# Tuning a helical minibinder for a Rhizobacter aldehyde-activating protein

The starting design was a three-helix minibinder of 64 residues, set against the strands and loops of an aldehyde-activating protein from an unclassified Rhizobacter. Every structure and binding outcome here was computed, not measured.

Target sequence, possibly one domain of the protein: MHQGSCHCGAVRLTLPSTPEVATDCNCSLCRRIGGPWVYFEFGTVTIEGHPGSTEAYVQGDKTLRTIRCRHCGCVTHWEPIDVKAGARHGVHLGNFDPRLIASVRVRKFDGADTWKFLDE

Starting binder: QISKEDEEFHNEVFEKFAKANPKIRRLLKYFMRAFQVGDPELAEKRFEEVKKQVKKDYGVEIEN

Here is the predicted structure of the unmutated complex.
């Protein structure tokens, strides 16, 4: 099991499996907060301290919210605002041991313009 | 998961309209974001919004 946390430890995350691929997005928000992201089915990542120790940021079309620790400010994940059957959420791998990031295939995603992966 | 038809729609609108039209580009992004979060009903709603805006701005109906 892969476990991570925000810097202060108030928000703790446990992945349900080893991710195979992570997404490195270049959109305006991701450029500022970093990444990469791994996606899992909503509800399969255990997130302790959320929502009790977290705050949300909503922008644009208001489809998802980006979640951060209210104490140390680390962005931990994003989640859909309206959770449907088959919904997904994304986990910010910066909150995990760097060896996990080094072991995962990272795909560049052009979220700023085309909304396509750049590696074909 | 995005279908072949939805991918083709995305590509067509991007190449023909979205490059030069920021409003359509934004609406197309929102259509694609519905797939990111896994909400096919929202994707369908936004598909119609993109088609409506293309028709409004260019008089073209996109078929798929």
């Amino acid at each position: 099991m892969h476990q991570g946390s925000c810097h202060c430890g108030a928000v703790r995350l446990t992945l349900p499996s080893t991710p195979e691929v992570a997404t490195d997005c270049n959109c305006s928000l991701c450029r500022r907060i970093g990444g990469p992201w791994v996606y899992f089915e909503f509800g399969t990542v255990t997130i302790e301290g959320h929502p009790g120790s977290t705050e949300a940021y909503v922008q644009g079309d208001k489809t998802l919210r980006t979640i951060r620790c209210r104490h140390c400010g680390c962005v931990t994940h994003w989640e859909p605002i309206d959770v449907k059957a088959g919904a997904r959420h994304g986990v910010h791998l910066g909150n995990f041991d760097p060896r996990l990031i080094a072991s995962v295939r990272v795909r560049k995603f052009d979220g700023a313009d085309t909304w396509k992966f750049l590696d074909e | 998961q995005i279908s072949k038809e939805d991918e083709e729609f995305h590509n067509e609108v991007f190449e023909k309209f979205a490059k030069a039209n920021p409003k359509i580009r934004r609406l197309l992004k929102y259509f694609m974001r519905a797939f990111q979060v896994g909400d096919p009903e929202l994707a369908e709603k936004r598909f119609e919004e993109v088609k409506k805006q293309v028709k409004k701005d260019y008089g073209v109906e996109i078929e798929n």

The binder's first helix lay along target residues Asp113 to Lys116. Its second helix gathered Lys29, Met32, Arg33 and Gln36 around the target's Trp115, and set Val37 against the target's Thr63, Leu64, Trp78 and Pro80. The following loop and third helix formed salt bridges with the target's Lys84 and Asp61.

## Step 1: K55L

With K55L in place, the target was predicted to be engaged about as well as by the starting design. Neither lysine nor leucine at this third-helix position kept steady contact with the target, so trading charge for a hydrophobic side chain apparently mattered little. The starting design remained the running best.

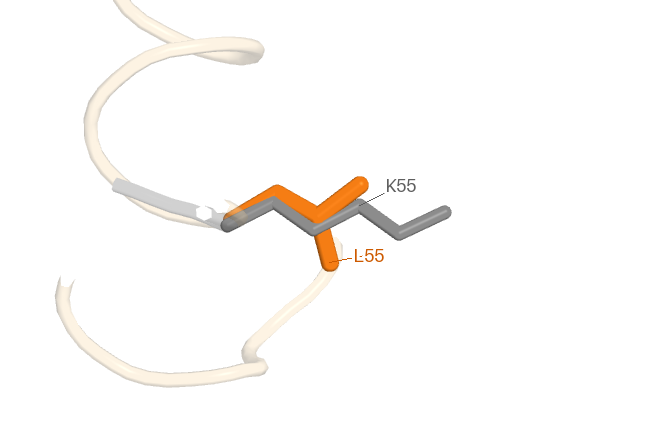
K55L, with no target residue near enough to draw; close-ups show old side chains in gray, new ones in orange and target residues in blue. Only one of the repeated predictions is pictured each time, with dashes for its possible hydrogen bonds; the discussion ignores those that don't recur across predictions.

## Step 2: V37Y

The V37Y variant was predicted to bind the target worse. Binder Val37 had nestled into a largely nonpolar patch while its backbone hydrogen-bonded to that of target Arg88. With tyrosine, the binder could not be placed reliably. The ring may have been too bulky for the site, and valine stayed.

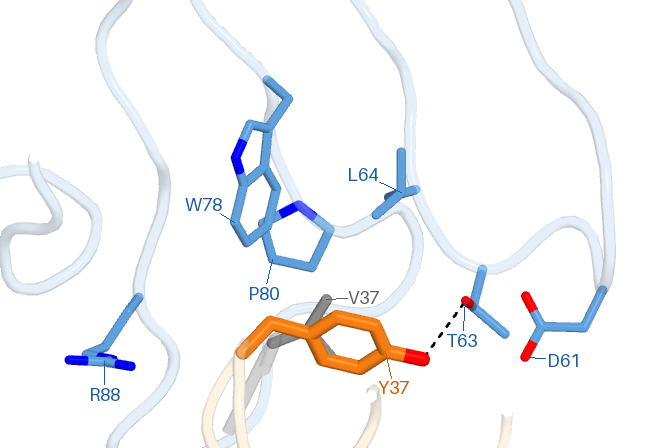
V37Y with target Asp61, Thr63, Leu64, Trp78, Pro80 and Arg88.

## Step 3: F14Y, R33K and D39E

With the running best as the baseline, F14Y, R33K and D39E together lowered predicted affinity. Binder Tyr14 touched target Thr114 and Lys116, where phenylalanine had touched Asp113 and Thr114. Binder Lys33 preserved the salt bridge to target Asp61 but lost arginine's contact with Thr63. In the binder's loop, Glu39 gave up the bridge to target Lys84 while remaining near negatively charged Asp82. Those losses plausibly hurt, though no single substitution could be blamed, and the set was dropped.

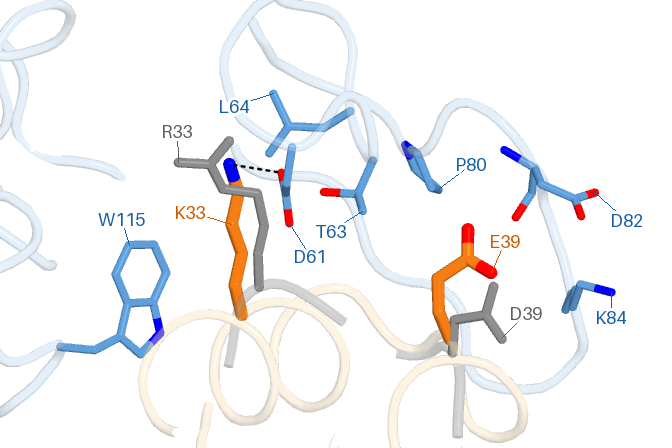
R33K and D39E with target residues including Asp61, Thr63, Asp82, Lys84 and Trp115.

## Step 4: D39N

The modeled complex suggested that D39N left binding essentially unchanged. Binder Asn39 still rested against target Lys84, but the neutral amide removed both the salt bridge to that lysine and the repulsion from target Asp82. The two effects may have canceled, and the running best stood.

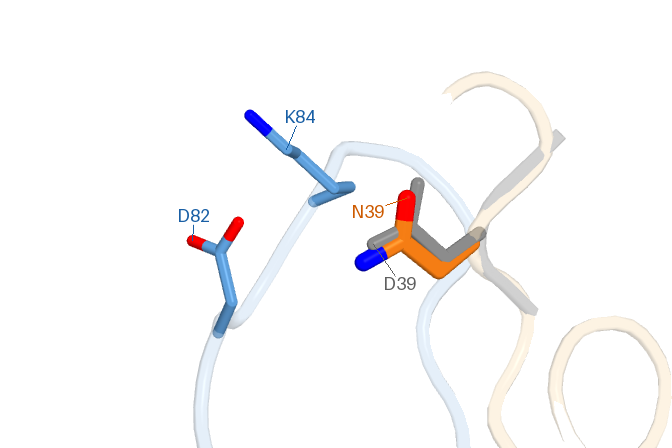
D39N beside target Asp82 and Lys84.

## Step 5: R25K, Q36H and R46I

For the variant with R25K, Q36H and R46I, binding was expected to be weaker than the running best's. Binder Lys25 maintained the salt bridge to target Asp113. Binder His36 met target Tyr39 and Phe109, but lacked glutamine's hydrogen bonds and its packing against Trp78 and Trp115. On the third helix, Ile46 made no lasting contact, whereas arginine had paired with target Asp61 and hydrogen-bonded to Thr63. Either group of losses could have mattered, and the combination was discarded.

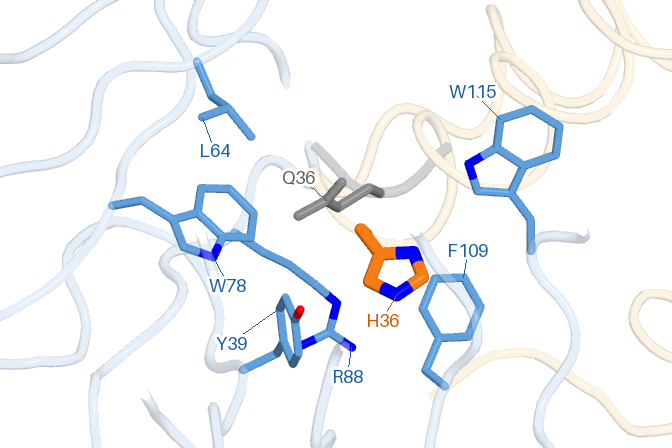
Q36H with target Tyr39, Leu64, Trp78, Arg88, Phe109 and Trp115.

## Step 6: V37D

When V37D was applied, predicted binding weakened sharply. No dependable pose emerged to compare with valine's. A likely reason is that a carboxylate would have to shed water to sit against target Leu64, Trp78 and Pro80, with little in return. Valine was retained.

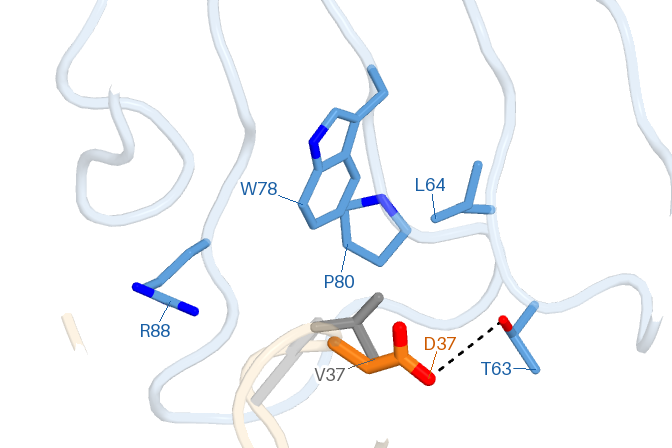
V37D with target Thr63, Leu64, Trp78, Pro80 and Arg88.

## Step 7: R25K

With R25K alone in place, the target was predicted to be engaged better than by the running best. Like arginine, binder Lys25 formed a salt bridge from the second helix to target Asp113, but it also packed against that residue. Elsewhere, binder Arg46 gained a hydrogen bond to the backbone of target Asp61. The slimmer positive side chain may have fitted this loop more closely, and R25K was carried forward.

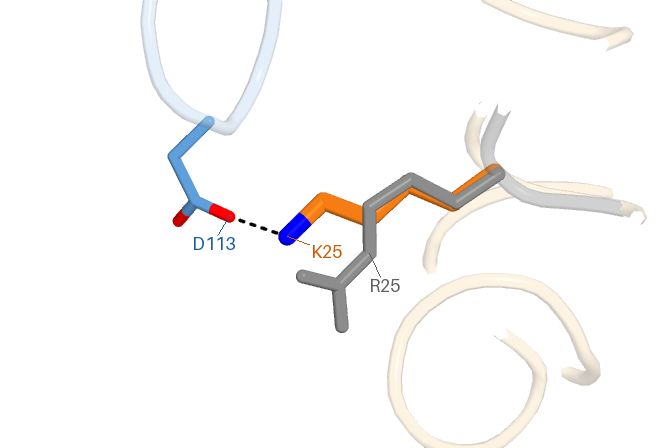
R25K beside target Asp113.

## Step 8: H10N

The H10N variant bound the target worse in the prediction. On the first helix, Asn10 preserved histidine's hydrogen bond to the backbone of target Thr114 but no longer lay against Trp115 and Lys116. The binder's neighboring Asn11 also lost its hydrogen bond to target Lys116. The ring seemed to supply useful surface that a small amide could not, so histidine stayed.

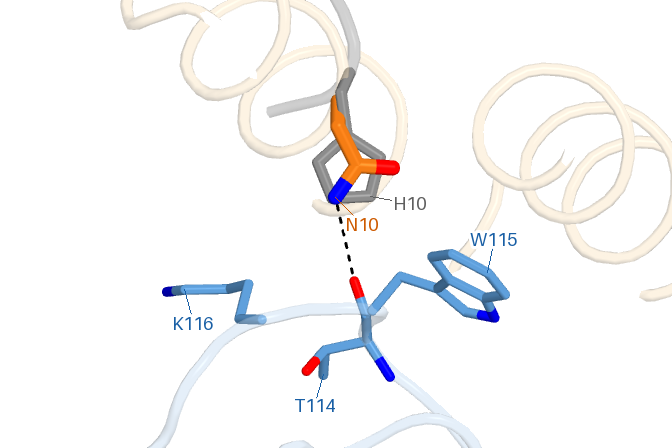
H10N with target Thr114, Trp115 and Lys116.

## Step 9: K25Y, F35L and L42I

Relative to the running best, K25Y, F35L and L42I greatly lowered computed affinity. Binder Tyr25 replaced the salt bridge to target Asp113 with a hydrogen bond to its backbone. Binder Leu35 hydrogen-bonded through its own backbone to target Arg88, which phenylalanine had only grazed, and binder Ile42 lost leucine's faint contact with target Thr63. Contacts along the first helix also rearranged. Losing the charge pair may have contributed, but the effects could not be separated, and none of the substitutions was kept.

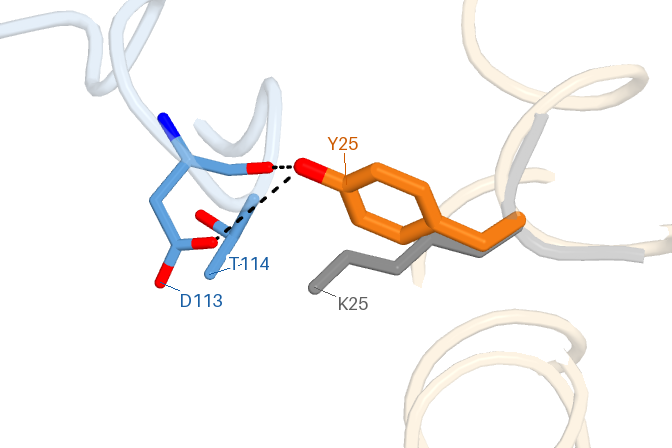
K25Y with target Asp113 and Thr114, the old binder overlaid on the new pose.

## Step 10: N11D, F14Y and K29I

The modeled complex suggested that N11D, F14Y and K29I tightened binding. Binder Asp11 turned a hydrogen bond with target Lys116 into a salt bridge. Binder Tyr14 retained phenylalanine's packing on target Asp113 and Thr114 and added a hydrogen bond to Asp113, which it had not made in step 3. Binder Ile29 leaned on target Trp115, as lysine had.

Better polar pairing and a nonpolar neighbor for the tryptophan could both have helped, although no substitution earned individual credit. All three joined the running best.

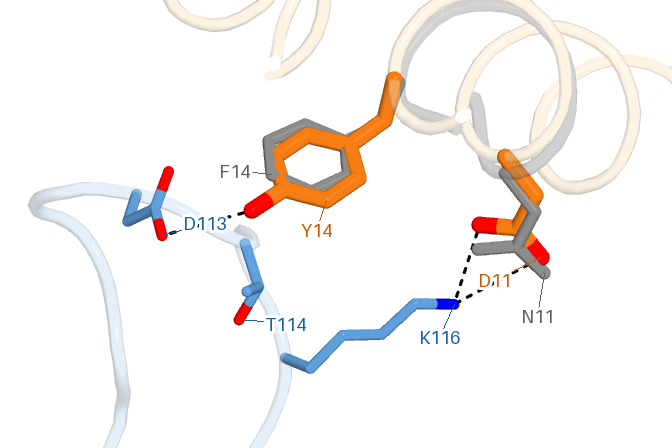
F14Y and N11D with target Asp113, Thr114 and Lys116.

## Step 11: Y14L, V37L and L42E

For the variant with Y14L, V37L and L42E, expected binding was far weaker than the running best's. The binder found no convincing pose, so its new contacts were unknown. Leucine at binder position 14 could not supply tyrosine's hydrogen bond, leucine at 37 may have fitted valine's site poorly, and glutamate at 42 added charge where leucine had brushed target Thr63. The set was dropped.

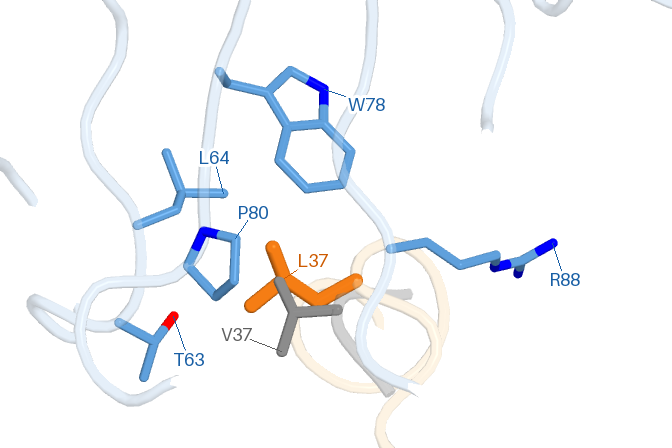
V37L with target Thr63, Leu64, Trp78, Pro80 and Arg88.

## Step 12: Y30D

When Y30D was applied, predicted binding stayed about the same. Binder Tyr30 had rested on target Gly60 and Asp61. Aspartate still touched Asp61, bringing like charges together, and the contacts did not explain why this was tolerated. The running best kept its tyrosine.

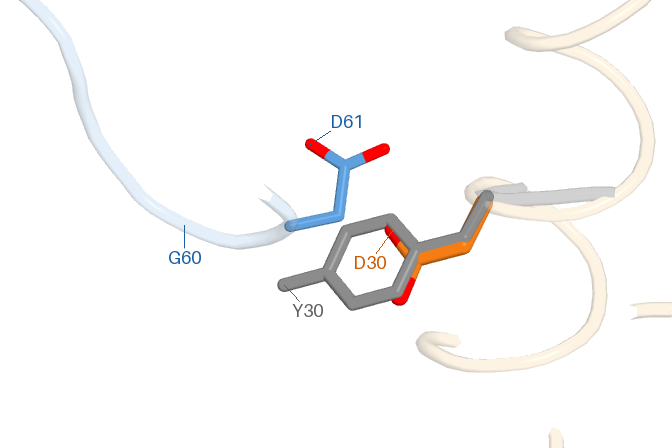
Y30D beside target Gly60 and Asp61.

## Step 13: Q36H

With Q36H in place, the modeled binder engaged the target better than the running best did. Binder His36 lost glutamine's hydrogen bond to target Tyr39 but still packed against Tyr39, Trp78 and Trp115. It also kept its backbone hydrogen bond to target Arg88 and gained a side-chain one, while binder Arg33 picked up a hydrogen bond to target Gln59.

A ring that can hydrogen-bond plausibly suited these aromatic surroundings, and Q36H was carried forward. Histidine had sat differently in step 5, so its value may have depended on the rest of the binder, including Arg46.

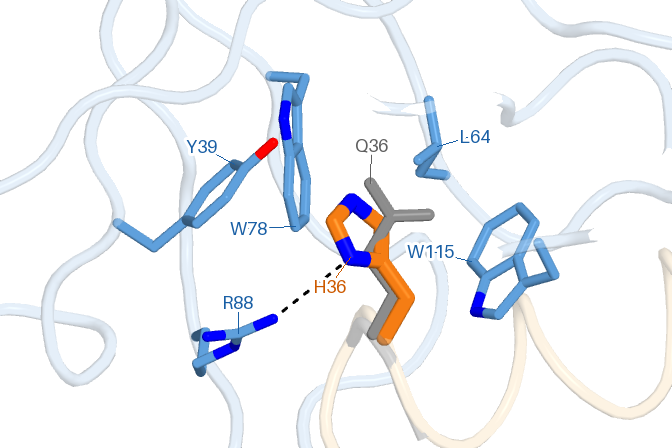
Q36H with target Tyr39, Leu64, Trp78, Arg88 and Trp115.

## Step 14: D39W

The D39W variant was computed to bind the target worse. Binder Trp39 spread across target Thr63, Asp82 and Lys84, but the salt bridges to Lys84 from binder positions 39 and 41 disappeared. Binder Val37 also lost touch with target Pro80. The large ring probably disturbed more than it added, and it was not kept.

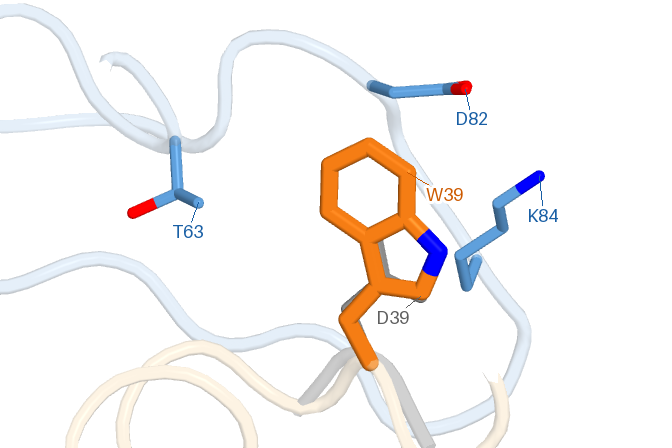
D39W with target Thr63, Asp82 and Lys84.

## Step 15: E7I, N21D and D39N

Against the running best, E7I, N21D and D39N raised predicted affinity. Binder Ile7 just skimmed target Lys116, where glutamate had made no steady contact, and binder loop position 21 stayed off the interface. Binder Asn39 gave up the salt bridge to target Lys84 but still touched it, and replaced repulsion from target Asp82 with a hydrogen bond to its backbone.

That bond is a tempting explanation, but D39N alone had made little difference in step 4, so its companions or the intervening changes may have mattered. All three were carried forward.

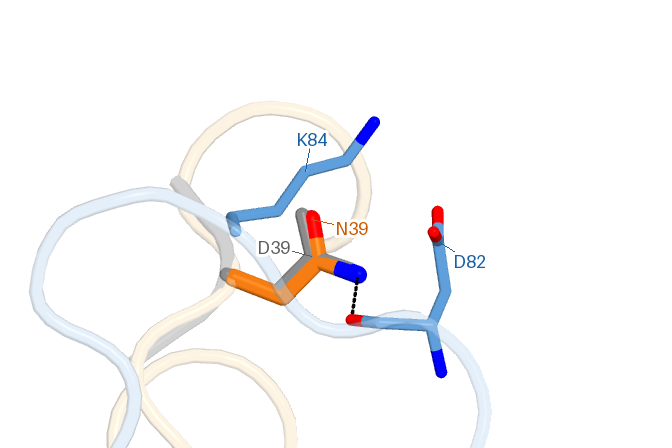
D39N with target Asp82 and Lys84.

## Step 16: Y14R, V37I and N39Y

Modeling suggested that Y14R, V37I and N39Y greatly loosened binding compared with the running best. There was no trustworthy pose from which to read new contacts. The binder had lost the ring that lay on target Asp113 and Thr114, and gained bulk at positions 37 and 39, where larger residues had already fared poorly. Any of these changes could have been responsible, and all were discarded.

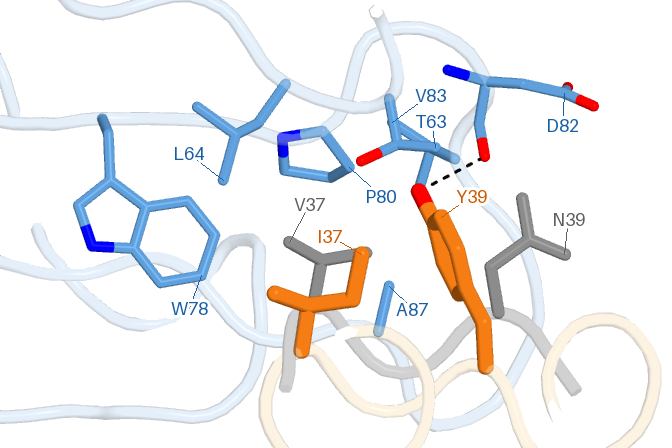
V37I and N39Y with target residues including Thr63, Leu64, Trp78, Pro80 and Asp82.

## Step 17: V37T

For the V37T variant, binding was expected to be far weaker than the running best's. Binder Thr37 still touched target Leu64 and Trp78, but lost Thr63, Pro80 and the backbone hydrogen bond with Arg88. Binder Asn39 also lost its bond to target Asp82. Threonine is nearly valine's shape, with a hydroxyl in place of a methyl, which pointed to polarity as the problem. Valine stayed.

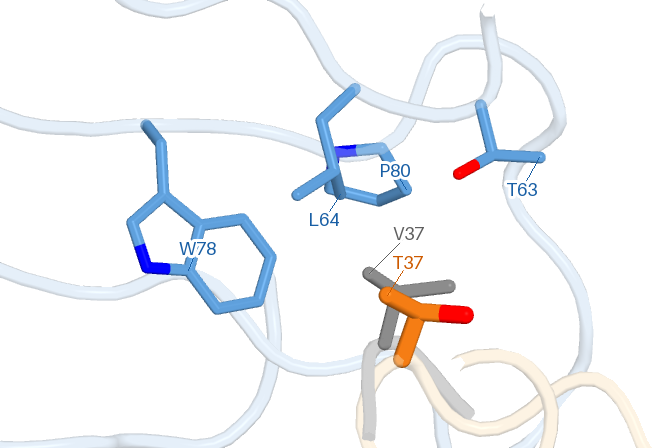
V37T with target Thr63, Leu64, Trp78 and Pro80.

## What this target wants from a binder

The best design overall came from step 15 and was predicted to bind far better than the start, with a confidently modeled interface. It carried E7I, N11D, F14Y, N21D, R25K, K29I, Q36H and D39N.

Final binder: QISKEDIEFHDEVYEKFAKADPKIKRLLIYFMRAFHVGNPELAEKRFEEVKKQVKKDYGVEIEN

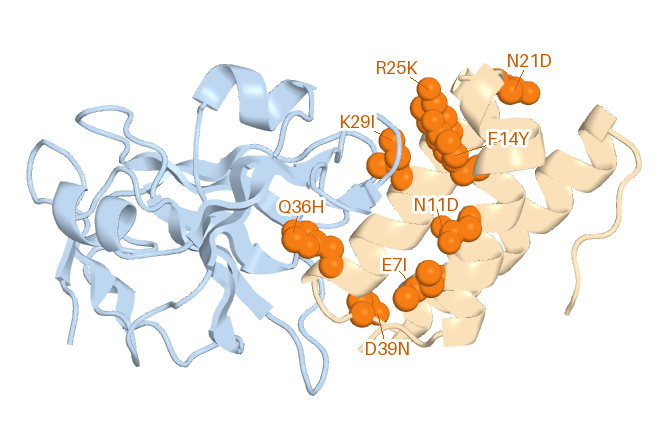
The whole final complex, with the target in pale blue, the binder in pale orange and side chains that differ from the start as orange spheres.

Above all, the predictions favored a small, nonpolar valine at binder position 37, against target Thr63, Leu64, Trp78 and Pro80. Beside it, they favored His36 for reaching the target's aromatic residues and Arg88, with binder Ile29, Met32 and Arg33 covering target Trp115.

Around that center, they favored matched charges and side chains that combine packing with polar bonds. Single substitutions supported binder His10 near target Thr114 and binder Lys25 opposite target Asp113. The binder's Asp11, Tyr14, Ile29 and compact, neutral Asn39 improved predicted binding only as members of groups. The best design also retained binder Arg33 and Arg46 facing target Asp61, and binder Glu41 facing target Lys84.

Binder positions 30 and 55 tolerated the substitutions tried. The predictions argued against polar or larger residues at 37, a bulky ring at 39 and loss of the ring at 10, and, less directly, against removing the positive charges at 25 and 46.